Engineer: The target is preprotein translocase subunit SecB from Parapedobacter koreensis: MDLAEFALVNQQYKFTPPDEDKIDVGALVDQYEIDIDFSINTQDNIRFQVYVAIGVNKNGALPGYAISSEGVGFFDFSKAADISKKEKGEFLQFSGISICINQMRGIIATLTSNGPFGKYLLPSIDVNDLLSEKLKAISKGGAKSPKASKTSPKK

The starting minibinder is: NIHIHLSEENLAQQISFYVEEYLGEEEAREFLERTAGMSLEEILRYAEERYPDYYPEFLSFLQ

Backbone model:
Amino acid sequence: MDLAEFALVNQQYKFTPPDEDKIDVGALVDQYEIDIDFSINTQDNIRFQVYVAIGVNKNGALPGYAISSEGVGFFDFSKAADISKKEKGEFLQFSGISICINQMRGIIATLTSNGPFGKYLLPSIDVNDLLSEKLKAISKGGAKSPKASKTSPKK
Amino acid sequence: NIHIHLSEENLAQQISFYVEEYLGEEEAREFLERTAGMSLEEILRYAEERYPDYYPEFLSFLQ
């Protein structure tokens, strides 16, 4: 599996000056909320498109940078003949999203390199850990059927 | 402070890849049709109830 290309498809950037003259920029940017969205698409089960959207303080709740970036990674499995659609899906979920996030890290660093707070680098992001915690929370919040729900008692 | 969105469409799609491998293309298409419009919780519950023998493997993409 190879990333054939990554394309930035939308980007929004705004800088809002802080109200204070003296500010710890490092501490401020460490507080930025980071929002990640993704999807995986294919029409032929050989070429896949991994969409990633990253927001950094995108709602402007804090001063400084407010960034929204959307990109698409193009993955080509034509040289990995005979691996299943399941295996391709696993690879894209476990590695493909992270590969796209790393491309976006460079794009955001370049975008902010001439900004008033200087270059902003995304922190380390563990996609698998974040998704695992999300599904664990959903499973716990998904209460079992009420005990009054019908079941087929055998005997 | 890092948040990831797992969409209903993404979850159903990933499970459908497992359904296709184990049970065939038609069953995978039916799974996608029947889970359309379901919440994340509902998709997981439906998959567990319909495919109890395969359900642990559906979640292997989370390791």
């Amino acid at each position: 599996m190879d990333l054939a290309e990554f394309a930035l498809v939308n980007q929004q950037y705004k800088f809002t000056p802080p109200d204070e003259d003296k500010i710890d920029v490092g501490a401020l940017v460490d507080q930025y909320e980071i929002d990640i969205d993704f999807s995986i698409n294919t029409q032929d089960n050989i070429r896949f498109q991994v969409y990633v959207a990253i927001g950094v303080n995108k709602n402007g709740a804090l001063p400084g940078y407010a960034i929204s970036s959307e990109g698409v990674g193009f993955f080509d499995f034509s040289k990995a003949a005979d691996i299943s659609k399941k295996e391709k899906g696993e690879f894209l979920q476990f590695s493909g999203i992270s590969i796209c996030i790393n491309q976006m890290r460079g794009i955001i660093a370049t975008l902010t390199s001439n900004g008033p707070f200087g270059k902003y680098l995304l922190p380390s992001i563990d996609v698998n850990d974040l998704l695992s915690e999300k599904l664990k929370a959903i499973s716990k919040g998904g209460a079992k059927s009420p005990k009054a729900s019908k079941t087929s008692p055998k005997k | 402070n890092i948040h990831i969105h797992l969409s209903e469409e993404n979850l159903a799609q990933q499970i459908s890849f497992y359904v296709e491998e184990y049970l065939g293309e038609e069953e995978a298409r039916e799974f996608l049709e029947r889970t359309a419009g379901m919440s994340l919780e509902e998709i997981l519950r439906y998959a567990e109830e319909r495919y109890p023998d395969y359900y642990p493997e559906f979640l292997s993409f989370l390791q």

Analyst: All the structures and binding outcomes here are computed predictions rather than measurements.

Engineer: The first variant swaps binder L to E at position 6 and L to V at position 40. Loop residue L6 touches target L131 and L135, and L40 touches target I138. What happens?

Analyst: It is a poorer predicted binder, so the starting design remains the template. E6 lies against target F38 instead, and V40 hardly reaches I138. Adding charge and shortening a side chain probably both suit this hydrophobic surface badly.

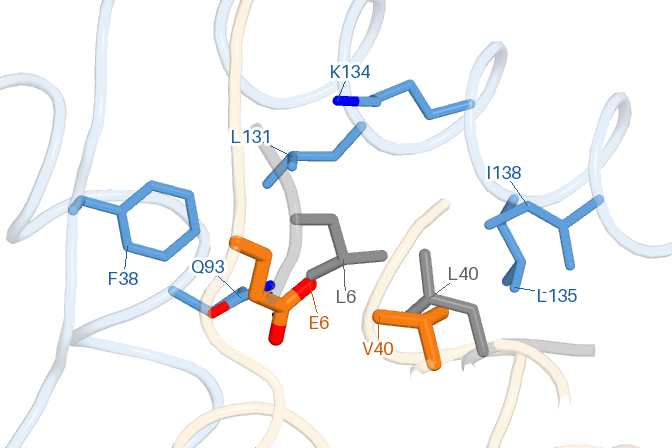
L to E at 6 and L to V at 40 near target F38, L131, L135 and I138, with old side chains gray, new ones orange and target residues blue. The close-ups each come from a single predicted structure, whose polar contacts are dashed; the description keeps to bonds found in a majority of the models.

Engineer: What about E to D at position 41 and L to I at position 62? E41 meets target G142, and L62 meets target L131, S132 and L135.

Analyst: Predicted binding is essentially unchanged, and neither swap is kept. Both new residues retain those partners, as their similar chemistry would suggest.

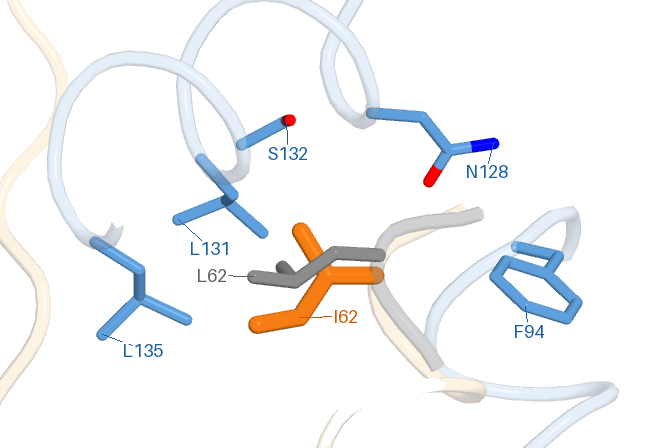
L to I at 62 with target L131, S132 and L135.

Engineer: Next come E to Q at position 41, beside target G142, and F to A at position 61, whose ring contacts target Q93, F94 and L135.

Analyst: This variant is about as likely to bind, by the model, and the template stays. Q41 grazes target I138, G141 and G142, while A61 only brushes F94. The ring may matter less than its contacts suggest.

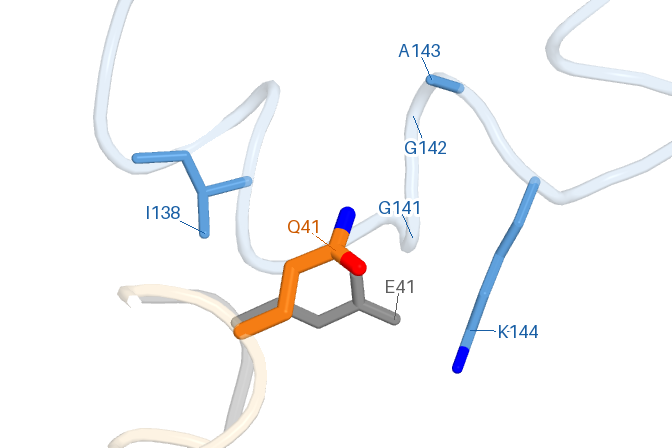
E to Q at 41 with target I138, G141 and G142.

Engineer: And F to Y at position 17 with E to A at position 41? F17, in the first helix, rests against target K85, K86 and G89, and E41 against G142.

Analyst: The pair is predicted to boost binding and becomes the template. Y17 keeps the same neighbors, and A41 just skims target I138. Tyrosine's hydroxyl may suit the lysine-rich surroundings, but the contacts offer no clear explanation, and neither swap can be credited alone.

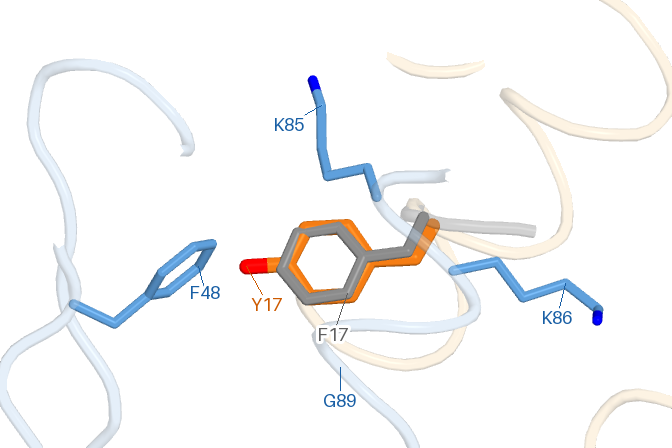
F to Y at 17 with target F48, K85, K86 and G89.

Engineer: What of Y to F at position 54 and E to K at position 57? Neither old residue has a lasting contact with the target.

Analyst: Expected binding holds level, so the template stands. The new residues also make no lasting contact, which may be why even a charge reversal is tolerated.

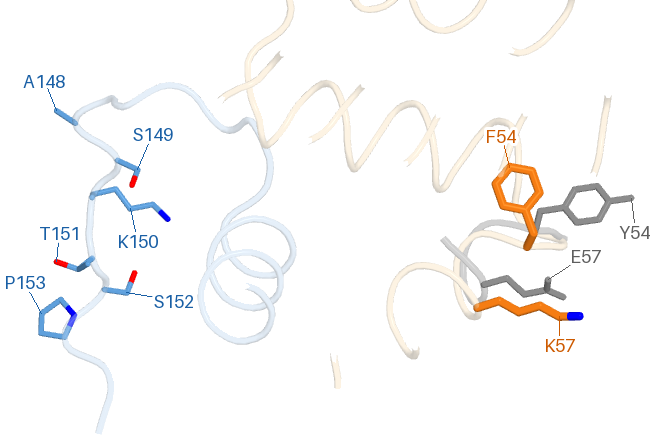
Y to F at 54 and E to K at 57 with target residues A148 to P153.

Engineer: Now take I to F at position 4 and E to M at position 21. Strand residue I4 sits among target I36, F38, L130 and L131. E21 hydrogen-bonds to target S84 and touches K86.

Analyst: This is expected to be a much weaker binder and is dropped. F4 adds target V127, but binder I2 loses target I125, and M21 loses the S84 bond. The ring may crowd the strand, the missing polar bond may be costly, or both.

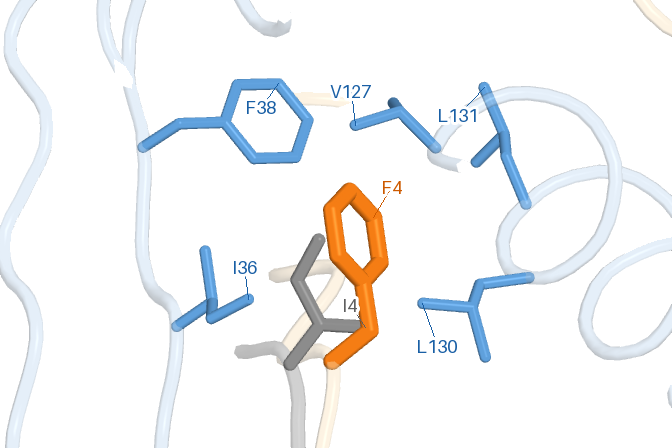
I to F at 4 with target I36, F38, V127, L130 and L131.

Engineer: How about L to M at position 40 and Q to V at position 63? L40 contacts target I138, and the terminal Q63 lightly touches target F94, S132 and K136.

Analyst: They are predicted to diminish binding and are set aside. M40 still meets I138, and V63 brushes F94 and S132. Such small contact changes leave the cause unclear.

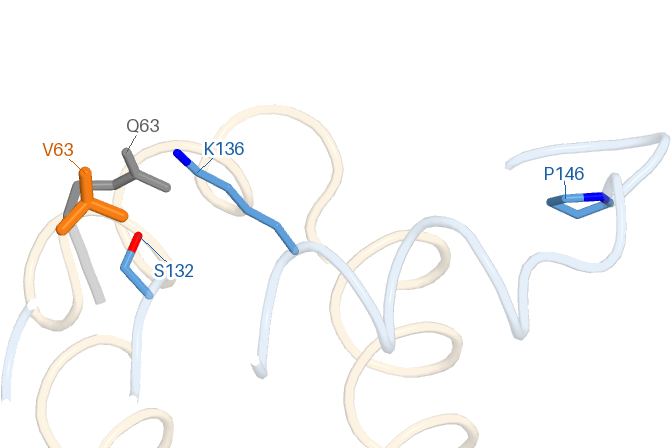
Q to V at 63 with target S132, K136 and P146.

Engineer: Suppose it is L to I at position 40, against target I138, plus E to Q at position 48, which has no regular target partner.

Analyst: The prediction stays about even, and the template is retained. I40 maintains the I138 contact, plausibly because it matches leucine in size and hydrophobicity. Q48 remains unengaged.

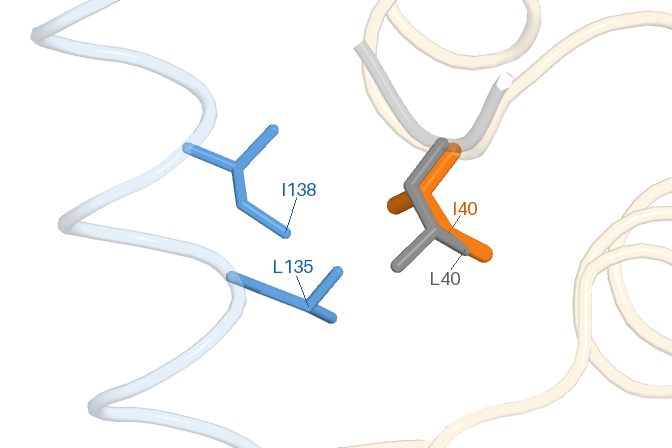
L to I at 40 with target L135 and I138.

Engineer: The next variant has I to V at position 2, L to A at 6, E to R at 20 and Y to H at 22. On the target, I2 touches I34 and I125, L6 touches L131 and L135, E20 forms a salt bridge with K85, and Y22 grazes K86.

Analyst: It is far less likely to bind, by the model, and is discarded. No reliable bound arrangement emerges, so new contacts cannot be read. Smaller hydrophobic side chains and a positive charge facing K85 are plausible causes.

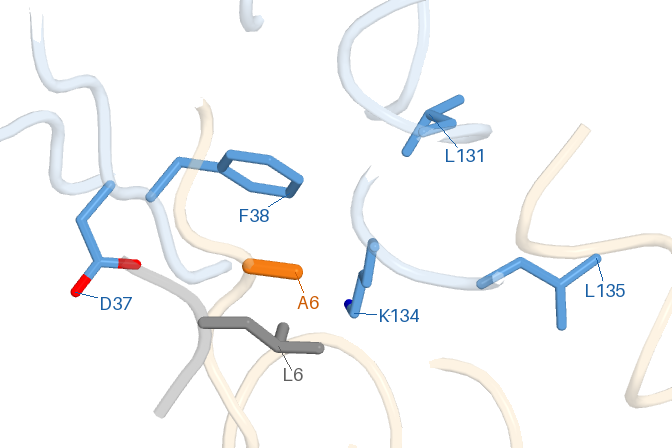
L to A at 6 with target F38, L131, K134 and L135.

Engineer: Then consider Y to E at position 17, E to V at 21, Y to L at 54 and E to D at 57. Y17 lies along target K85, K86 and G89, and E21 bonds to target S84 and touches K86. The others lack stable target contacts.

Analyst: The result is a much poorer predicted binder, also discarded, and its placement on the target is uncertain. Losing the ring at 17 and the hydrogen-bonding group at 21 could undermine the first helix's hold, though the swaps cannot be separated.

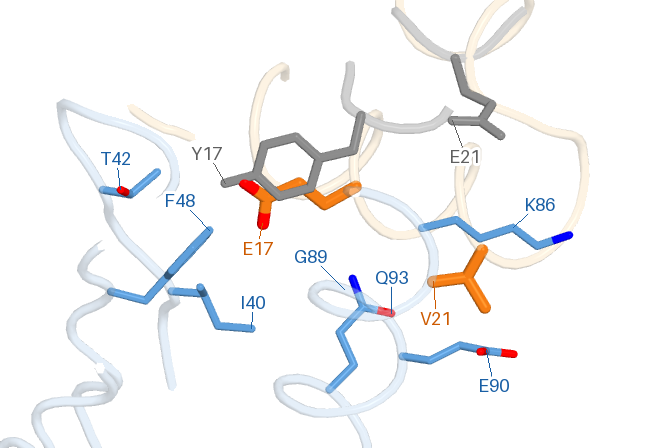
Y to E at 17 and E to V at 21 with target F48, K86, G89 and E90.

Engineer: What about N to Q at position 10 and Y to W at position 17? N10 touches target F38, and Y17 covers target K85, K86 and G89.

Analyst: This is expected to be a stronger binder and takes over as the template. Q10 reaches target F38, S39 and I40, hydrogen-bonding to the I40 backbone. W17 keeps the old neighbors and adds target I40 and F48. The longer amide and broader ring probably fill this region better together.

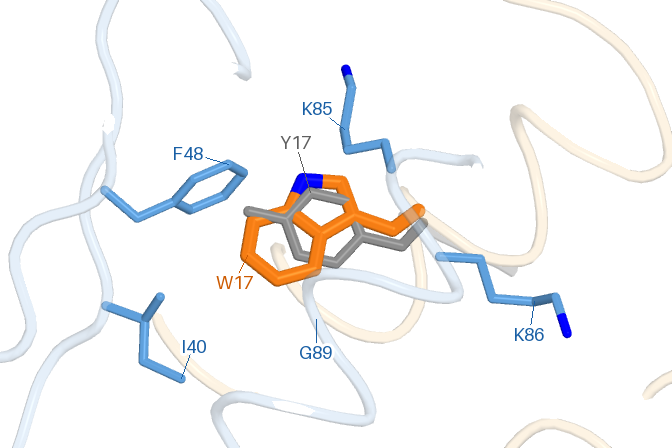
Y to W at 17 with target I40, F48, K85, K86 and G89.

Engineer: Next are N to S at position 1 and L to M at position 59. N1 hydrogen-bonds to the backbone of target D30, Q31 and Y32 and pairs with I34. L59 has no persistent target contact.

Analyst: Predicted binding hardly moves, and neither is adopted. S1 still pairs with I34 but trades the other bonds for target E33. M59 reaches target L135 as binder L11 loses it, so gains and losses may cancel.

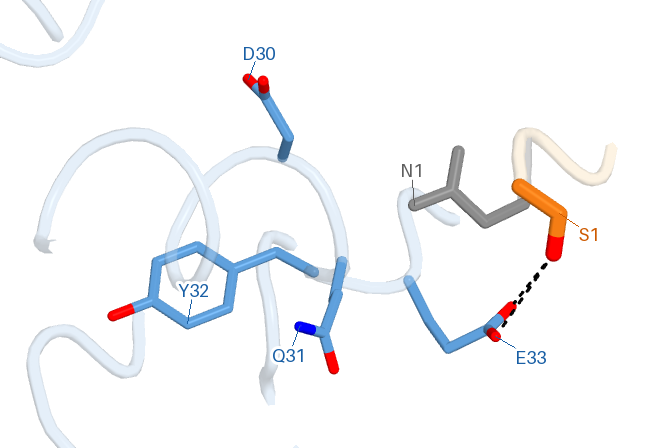
N to S at 1 with target D30, Q31, Y32 and E33.

Engineer: And Q to D at position 10, Y to S at 18, E to S at 20 and L to F at 40? On the target, Q10 spans F38 to I40, Y18 touches K86 and hydrogen-bonds to E90, E20 pairs with K85, and L40 meets I138.

Analyst: Together they are predicted to diminish binding sharply, so the template stays. D10 retains only S39, S18 loses E90, and S20 cannot form the salt bridge. F40 adds target L135, which apparently fails to offset the first helix's losses.

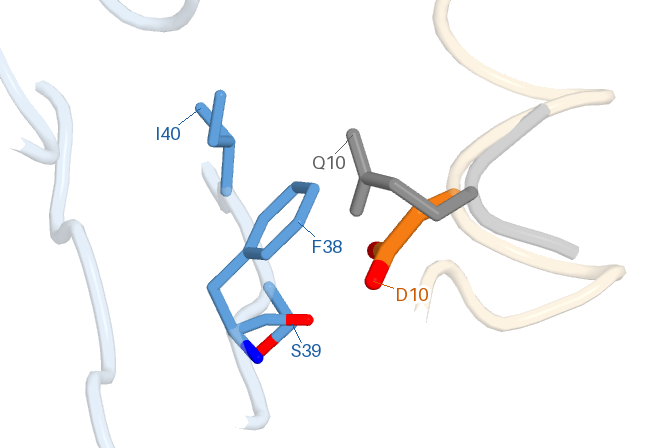
Q to D at 10 with target F38, S39 and I40.

Engineer: What if Q to D at position 10 comes with L to F at position 62? Q10 bonds to the target's I40 backbone, and L62 now touches target Q93 and L135.

Analyst: The variant is about equally likely to bind, by the model, and is not kept. D10 contacts target F38 and S39 without the I40 bond, and F62 makes no lasting contact. This suggests that D10 alone does not explain the previous drop.

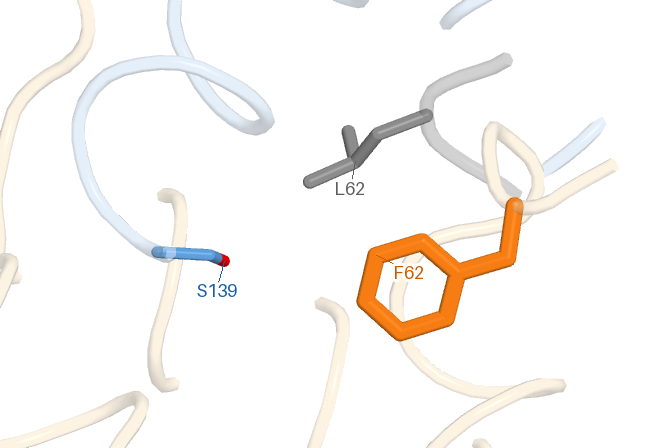
L to F at 62 with target S139, the old binder overlaid on the new pose.

Engineer: How do E to D at position 8 and L to F at position 11 fare? E8 has no consistent target partner, while L11 touches target L135.

Analyst: They give a poorer predicted binder and are left behind. D8 stays unengaged, and F11 still meets L135. The contacts do not explain it, though the ring may fit awkwardly, and aspartate favors helices less than glutamate does.

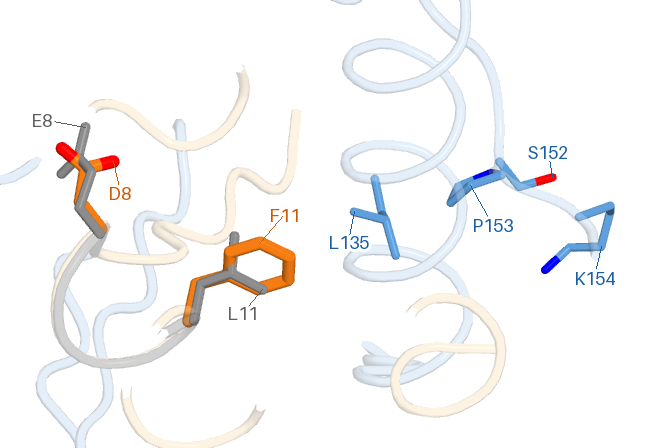
E to D at 8 and L to F at 11 with target L135, S152, P153 and K154.

Engineer: Now take N to S at position 1, I to V at 4, L to I at 6 and Q to M at 14. On the target, N1 bonds to the backbone of D30 through Y32 and I34. I4 touches I36, F38, L130 and L131, L6 touches F38, L131, K134 and L135, and Q14 hydrogen-bonds to Q93.

Analyst: This one is more likely to bind, by the model, and becomes the template. S1 bonds to E33 and I34, V4 exchanges I36 for V127, I6 keeps F38 and L131, and M14 rests against Q93. Binder I2 gains target L130, and binder H5 shifts its side-chain bond from target D37 to D35. Compact, branched side chains may seat the strand better, but no swap is isolated, and S1 earlier appeared in a neutral variant.

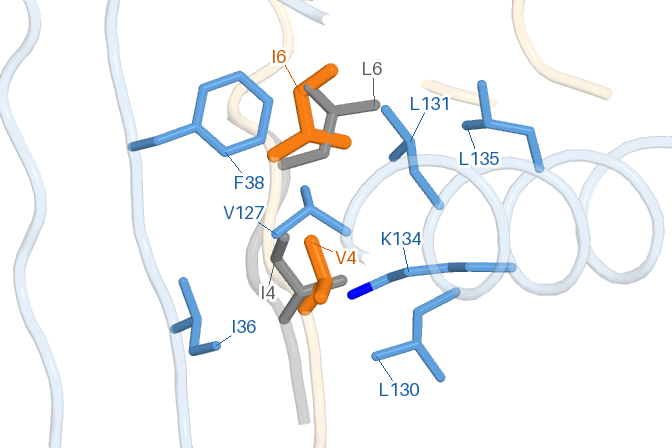
I to V at 4 and L to I at 6 with target F38, V127, L130 and L131.

Engineer: What about E to R at position 26 and L to M at position 59? Neither old residue stays in contact with the target.

Analyst: Expected binding is much the same, and the template holds. R26 finds no steady partner, and M59 again reaches target L135 without evident benefit.

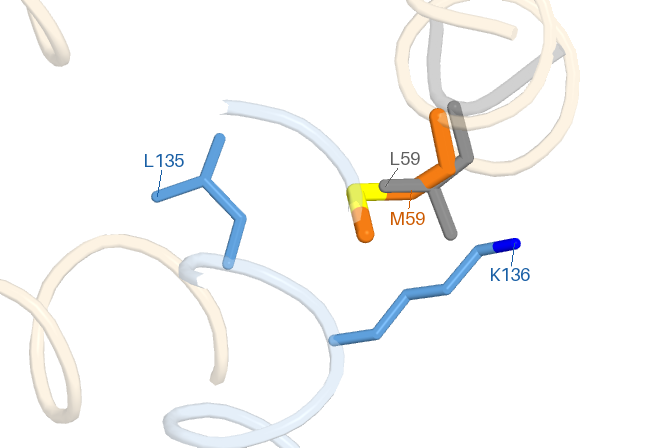
L to M at 59 with target L135 and K136.

Engineer: Which design comes out best overall?

Analyst: The one carrying S1, V4, I6, Q10, M14, W17 and A41. It is a far better predicted binder than the start, with a confidently modelled interface: SIHVHISEEQLAQMISWYVEEYLGEEEAREFLERTAGMSLAEILRYAEERYPDYYPEFLSFLQ

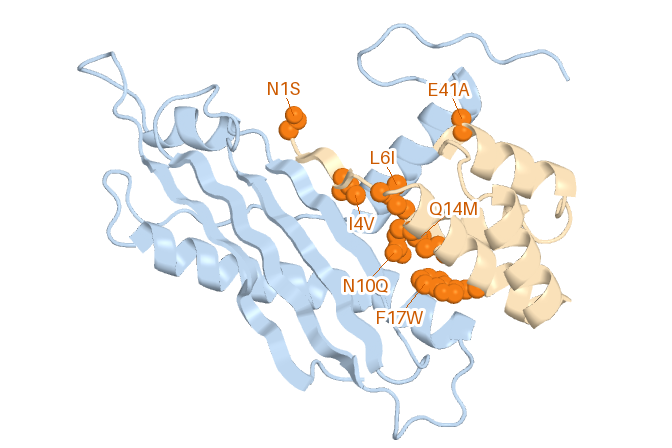
The final complex, with the target pale blue, the binder pale orange and side chains that differ from the start as orange spheres.

Engineer: So what does this target want from a binder?

Analyst: The predictions favor a short binder strand paired with target I34 to I36, with compact aliphatic side chains at 2, 4 and 6 covering the hydrophobic surface around target F38, I125, L130 and L131. In the binder's first helix, they favor a large aromatic at 17 over target K85 to G89. The best design supports it with Q10 at target I40, M14 at Q93, Y18 at E90, and glutamates at 20 and 21 for K85 and S84. Leucine suits position 11 against target L135, and leucine or isoleucine suits 40 against I138. Binder positions 61 and 62 appear more forgiving.

The predictions disfavor variants with charge or alanine at 6, aromatic bulk at 4 or 11, no ring at 17 or 18, or no acid at 20 or 21. Each of those came with other swaps, so the individual warnings remain inferences.